Nanobody mutations against a Helicobacter mRNA interferase

The target was an mRNA interferase from Helicobacter sp. 13S00477-4. The modelled site combined strand and loop residues, with tyrosine and isoleucine side chains alongside several lysines and an arginine.

Target sequence: MGMKRFEIWYINLDPTQGKEIKKTRPCVIVSPNELNALHTRIIIPMTTKGFDLPTRLKIHFNKKESLLLCDQIRSVDKNRLISKIGELSKQECISLCEILSTMFEY

Starting nanobody (VHH) sequence: QVQLVETGGGSVQAGDSLTLSCAASERTDSIMVLGWYRQVPGKEREPVAALNLRTGSTNYADSVEGRFTISRDNAKNTMYLRMSSLKPEDTAVYYCAAVVRVDDDDFLLYWGQGTQVTVSS

The predicted pose of the binder on its target:
């Protein structure tokens, strides 16, 4: 059980290329639970470093301000998910989905 | 730098039990997760079990749930994988792994060299 939408997991992002966010880090699962039969999850990586952009959400995680990098949303095989470390709050989920909706709006 | 050394691999018959050990080179607050992975030649390395050192929670691959148990001995800085009811499908190289915080924002996944487990019919 686990690997559900809006859970925060350590996820191994390597290997990567160029300016793709890399290493292992906290990431939020954003793919719908209805798709959990797939071997993949759609995730958004978290960082404490980087530019504040309209495609990024400020959150507090482990007593630090962090950014959810919606502009680096990616699909990963669930074998990259290592361990659950938390969940977004309801308000954070709402704010994140507002950014994602705006980002993909025609 | 964290070094991980696996021991305890070997050849056994289906239905047997085997316990793997993983010794870490340092005890440190920076190790967040300890885990086991396995790899069959020609396939990708896959997760088997993980122990979150911050929460104490465990997770297992579906294929091993109920048969494998991950545990830790804090005094010896050693992690274990107790494997019971082994099947030929469990044949693989088993790797110990650690998620280690290297600064506020970055974590690294460290690997051991691997230990072979072979399960015969």
């Amino acid at each position: 059980m686990g690997m559900k939408r809006f859970e925060i997991w350590y996820i191994n992002l390597d290997p990567t290329q160029g300016k793709e966010i890399k290493k292992t880090r906290p990431c939020v699962i954003v793919s719908p639970n209805e798709l959990n039969a797939l071997h993949t999850r759609i995730i958004i990586p978290m960082t404490t470093k980087g530019f504040d952009l309209p495609t990024r959400l400020k959150i507090h995680f482990n007593k630090k301000e962090s950014l959810l990098l919606c502009d680096q949303i990616r699909s990963v095989d669930k074998n990259r998910l290592i361990s659950k470390i938390g969940e977004l709050s309801k308000q954070e989920c709402i704010s994140l989905c507002e950014i994602l909706s705006t980002m993909f709006e025609y | 730098q964290v070094q991980l050394v696996e021991t305890g691999g070997g050849s056994v018959q289906a239905g047997d039990s085997l316990t793997l050990s993983c010794a870490a080179s340092e005890r440190t607050d920076s190790i967040m997760v300890l885990g086991w992975y396995r790899q069959v030649p020609g396939k990708e390395r896959e997760p088997v079990a993980a122990l979150n050192l911050r929460t104490g929670s465990t997770n297992y691959a579906d294929s091993v749930e109920g048969r494998f148990t991950i545990s830790r001995d804090n005094a010896k800085n050693t992690m274990y994988l107790r494997m019971s009811s082994l099947k030929p499908e469990d044949t693989a190289v088993y790797y110990c792994a650690a998620v280690v915080r290297v600064d506020d924002d970055d974590f690294l996944l460290y690997w051991g060299q691997g230990t072979q487990v072979t399960v015969s019919s």

All structures and changes in binding described here were computed, and none was measured in the laboratory. Numbering runs sequentially along each chain and follows no antibody scheme.

At the start, the binder's CDR3 made most of the contacts. Its acidic stretch, D103 to D106, faced target K23, R25, K49 and K64, while its hydrophobic residues lay against target Y10, T24 and I82. Each mutant was made from, and compared with, the best design so far, called the reference.

1. For binding to the target, F107W was predicted to be very harmful. In CDR3, F107 had rested against target Y10, T24 and P26 and shared a backbone hydrogen bond with T24. The mutant could not be placed reliably on the target, suggesting that the larger indole ring did not fit there.

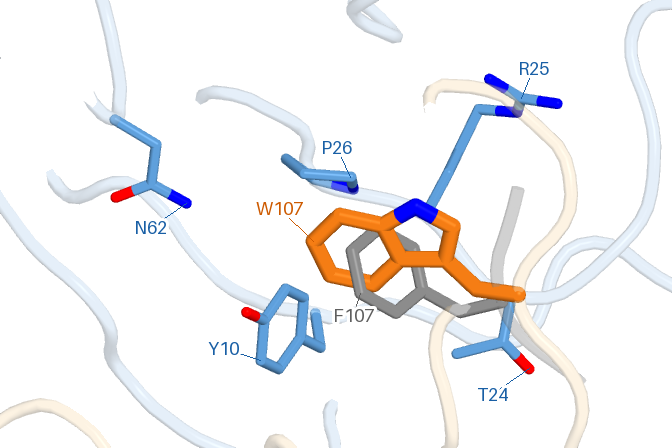
F107W beside target Y10, T24, R25 and P26, with the old side chain in gray, the new one in orange and target residues in blue. Only one of the repeated predictions is pictured each time, with dashes for its possible hydrogen bonds; the description keeps to bonds found in a majority of the models.

2. With L109F in CDR3, the binder was expected to hold the target more loosely. Leucine had touched target N12 and I82. Phenylalanine kept I82 and exchanged N12 for packing and a backbone hydrogen bond with target K22, a trade that apparently cost more than it returned.

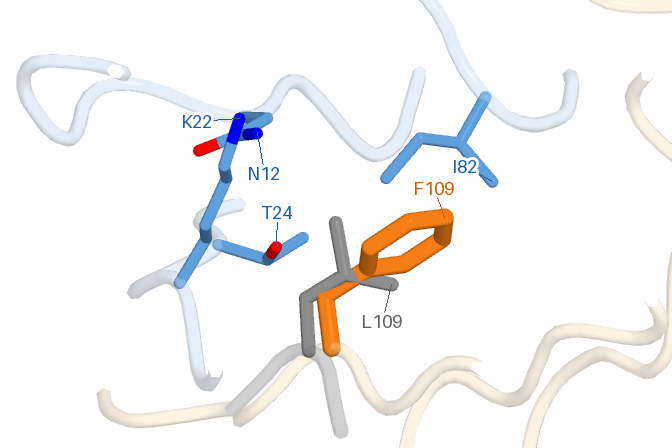
L109F with target N12, K22, T24 and I82.

3. M32I in the binder's CDR1 weakened predicted binding. Both side chains lay against target Y10, so the contacts did not explain the difference.

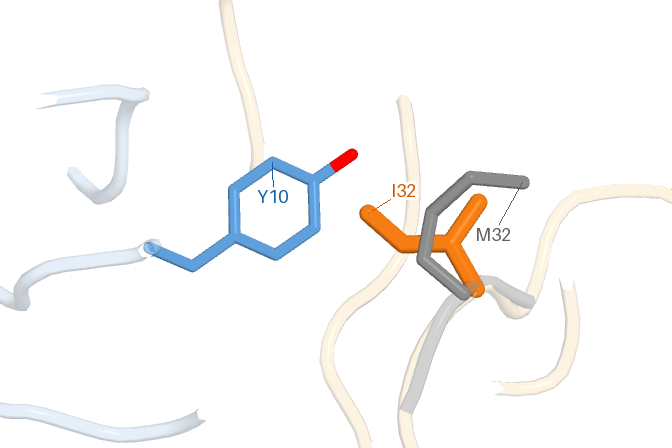
M32I next to target Y10.

4. Our calculations indicated that D106K disfavored complex formation. This CDR3 aspartate had formed salt bridges with target K23 and R25, whereas lysine found no lasting partner. Its positive charge was probably repelled by those basic residues.

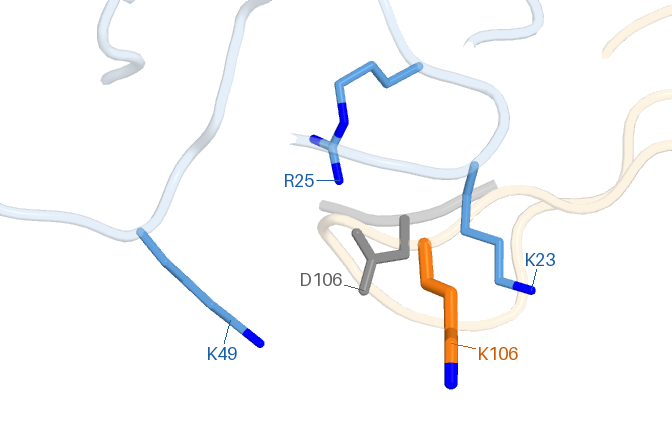
D106K with target K23, R25 and K49.

5. Once D105Y was introduced, the binder was predicted to bind far more loosely. From CDR3, D105 had made a salt bridge with target R25 and hydrogen bonds to T47 and T48. No dependable arrangement of the complex emerged with tyrosine, whose bulky, neutral ring probably could not reproduce that compact polar network.

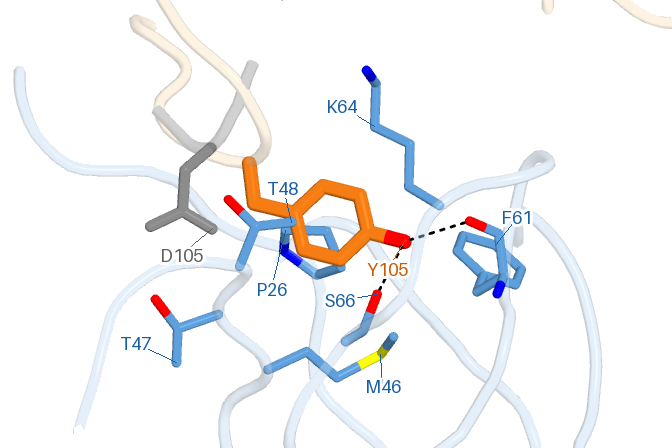
D105Y among target M46, T47, T48, F61 and K64.

6. On the computed evidence, F107D was a large loss for binding. Where phenylalanine had covered target Y10, T24 and P26, aspartate left the binder's placement uncertain. A small, charged group was likely a poor replacement for a ring on this partly nonpolar surface.

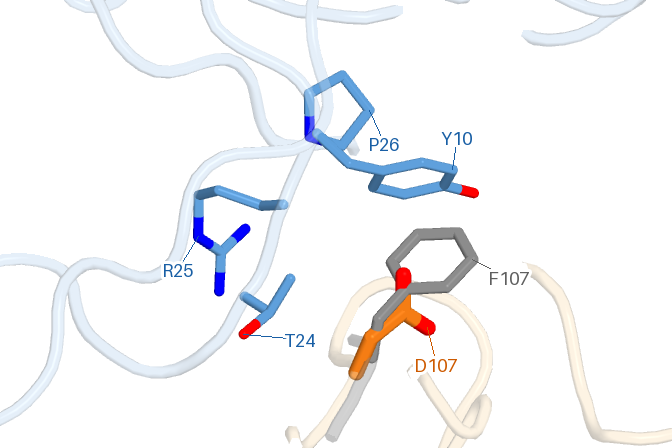
F107D with target Y10, T24, R25 and P26.

7. For predicted binding, D106E was inconsequential, and the reference stayed unchanged. Glutamate lost the salt bridges to target K23 and R25 and only grazed T24. Read alongside D106K, this suggested that avoiding positive charge here mattered more than keeping those particular bridges.

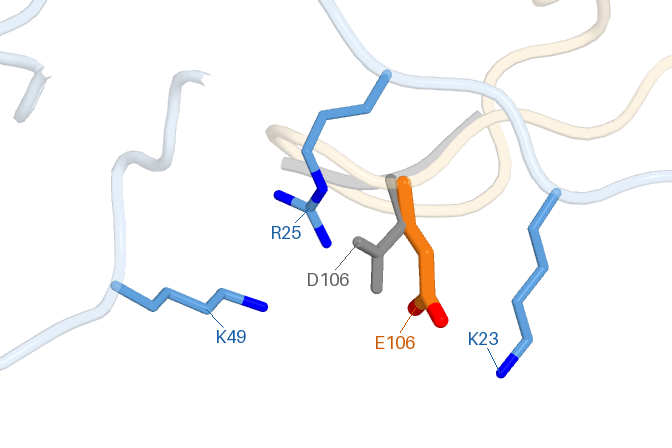
D106E near target K23, R25 and K49.

8. With F107H, the binder was predicted to bind more tightly, and this mutant became the reference. Histidine gave up target P26 but kept the packing against Y10 and T24 and the backbone pairing with T24. It also added hydrogen bonds to Y10 and the T24 backbone. A compact aromatic ring with polar atoms seemed to suit this spot.

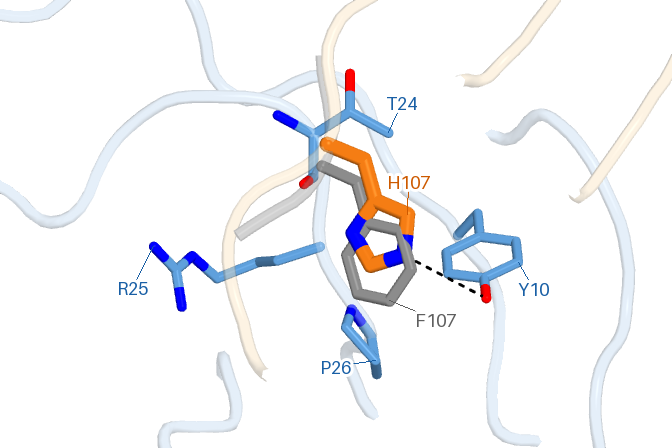
F107H beside target Y10, T24, R25 and P26.

9. A50W in the binder's CDR2 greatly weakened modelled binding. Alanine had only brushed target I82 and S83, while tryptophan pressed against I82. The added contact did not explain the loss, although so large a side chain may have crowded the interface or the binder itself.

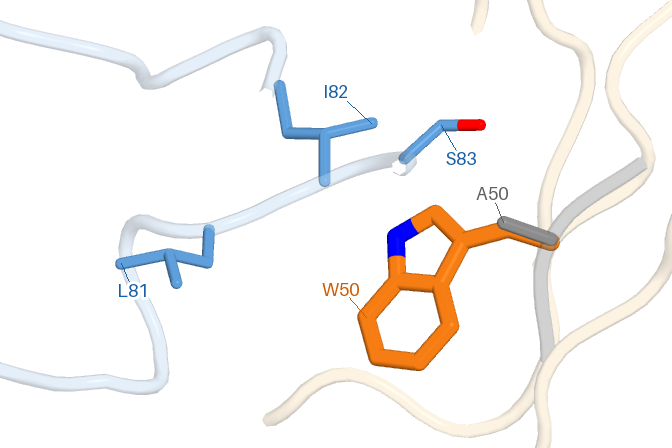
A50W with target L81, I82 and S83.

10. Our calculations indicated that V99L in CDR3 favored complex formation, and it joined F107H in the reference. Leucine retained valine's contacts with target T24 and I82 and also reached Y10. Elsewhere, binder V33 gained contact with target I82 and binder N52 formed hydrogen bonds to target S83 and the K84 backbone, while binder L109 left target N12. The longer side chain probably filled the space better and adjusted how the binder sat.

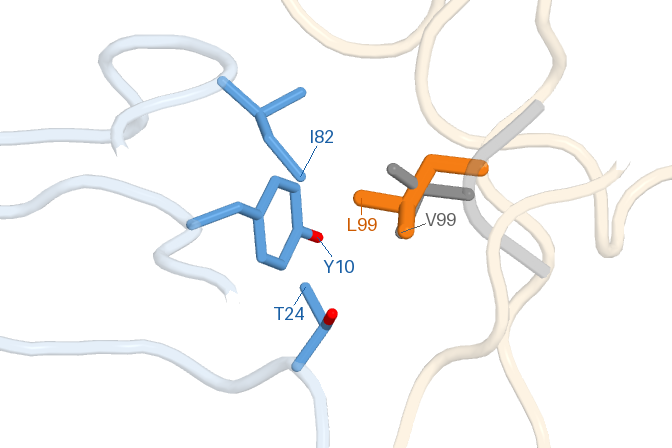
V99L with target Y10, T24 and I82.

11. Once M32V was introduced, the binder was expected to bind about as before, and methionine was retained. Valine likewise rested on target Y10. That shared contact gave no clue why valine was tolerated when isoleucine, tested on an earlier reference, was not.

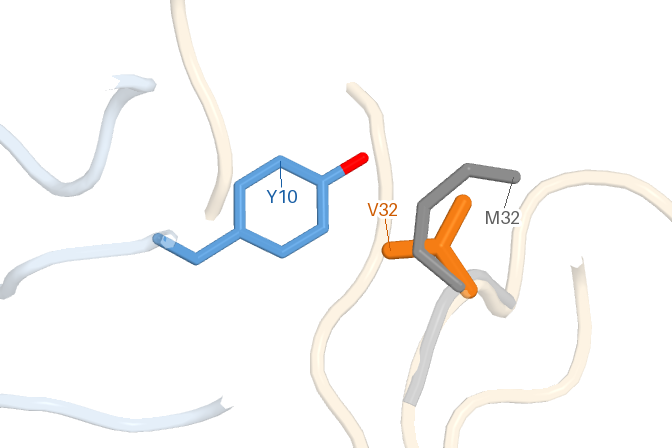
M32V next to target Y10.

12. As modelled, L108D in CDR3 was a gain for binding, and it was carried forward with F107H and V99L. Leucine had touched target K23 in the starting design but had no persistent contact by this stage. Aspartate formed a salt bridge with K23, plausibly putting an idle position to use through complementary charge.

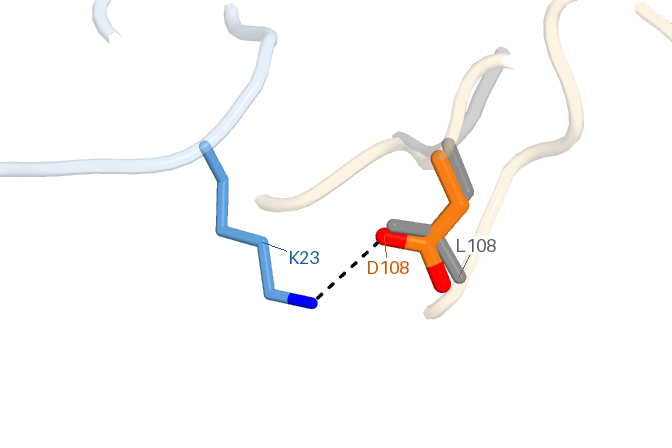
L108D beside target K23.

13. For binding to the target, L109Y was computed to be harmful. Leucine by now only skimmed target I82, and tyrosine made fuller contact with it. This did not account for the loss, but together with L109F it suggested that aromatic bulk was poorly accommodated here.

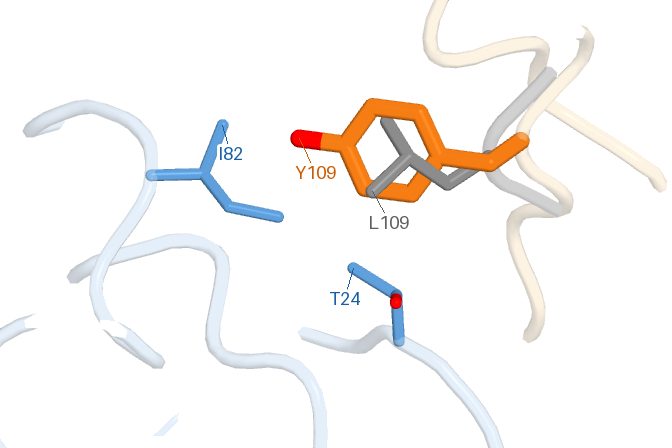
L109Y with target T24 and I82.

14. With D105N, the binder was predicted to hold the target more loosely. Asparagine still lay against target T47 and T48 and hydrogen-bonded to T48. It lost the hydrogen bond to T47 and the salt bridge, which in this reference went to target K49. Because the two side chains are similar in size, the result pointed to a need for the carboxylate itself.

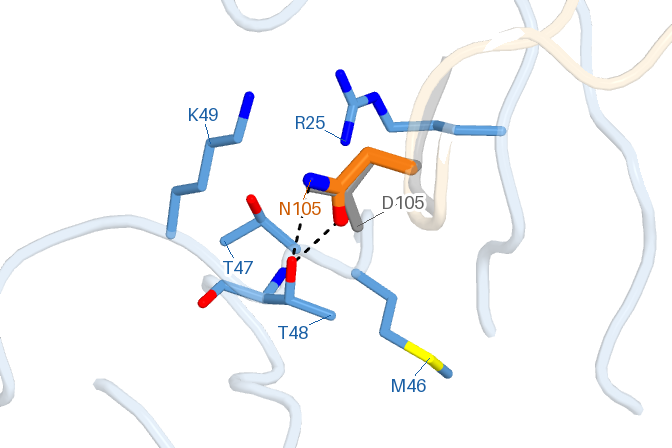
D105N among target R25, T47, T48 and K49.

15. L99I in the binder sharply weakened predicted binding. Isoleucine touched the same target residues as leucine: Y10, T24 and I82. However, binder V33 lost target I82 and binder L109 regained target N12, reversing part of the shift seen with V99L. Isoleucine, like valine, branches close to the backbone, which may have seated the binder less well, though the contacts did not explain the size of the loss.

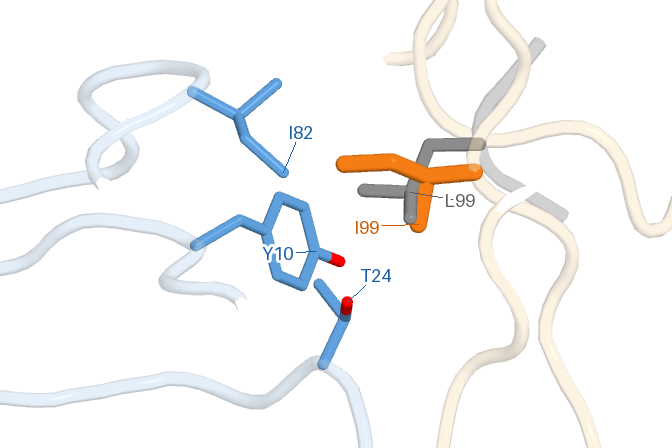
L99I with target Y10, T24 and I82.

16. Our calculations indicated that H107D strongly disfavored complex formation. Histidine had nestled against target Y10 and T24 and hydrogen-bonded to the T24 backbone. As with F107D, the mutant had no reliable binding position, implying that polarity could not substitute for the ring.

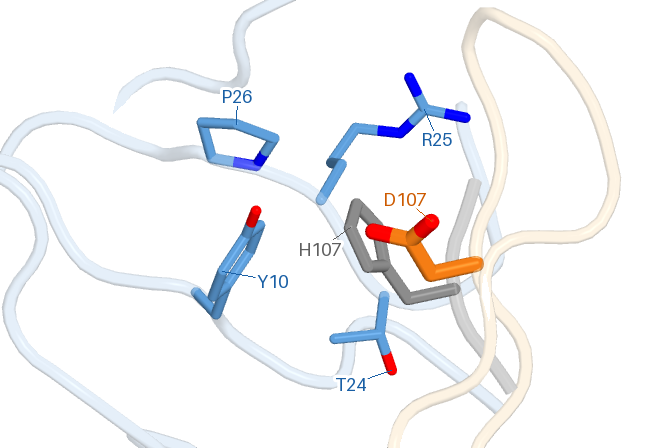
H107D beside target Y10, T24, R25 and P26.

The best design overall was V99L+F107H+L108D. Its predicted binding was far better than that of the starting nanobody, and its interface was modelled with confidence.

Final sequence: QVQLVETGGGSVQAGDSLTLSCAASERTDSIMVLGWYRQVPGKEREPVAALNLRTGSTNYADSVEGRFTISRDNAKNTMYLRMSSLKPEDTAVYYCAALVRVDDDDHDLYWGQGTQVTVSS

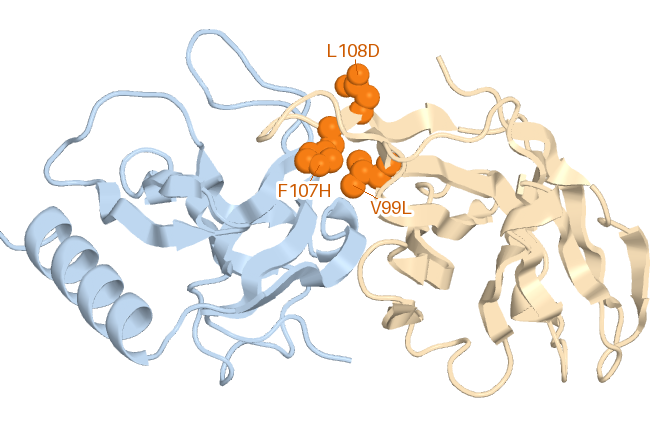
The whole final complex, with the target in pale blue, the binder in pale orange and the side chains of V99L+F107H+L108D as orange spheres.

For this target, the predictions favored a CDR3 that combined closely fitted packing with negative charge. Binder position 99 did best with leucine, spanning target Y10, T24 and I82, and position 107 with histidine, offering both a compact ring and hydrogen bonding. Aspartate was preferred at 105, against target T47, T48 and K49, and at 108, opposite target K23. Binder D103, D104 and D106 paired with target K49, K64 and R25, respectively; of these, only 106 was varied, and it tolerated glutamate. Outside CDR3, methionine or valine served at 32 against target Y10, while binder V33, P47 and N52 made supporting contacts whose importance was untested.

The predictions argued against lysine at binder position 106, neutral replacements at 105, tryptophan or aspartate at 107, β-branched residues at 99 and isoleucine at 32. They also disfavored large aromatic side chains at 50 and 109, even where these added contact with the target.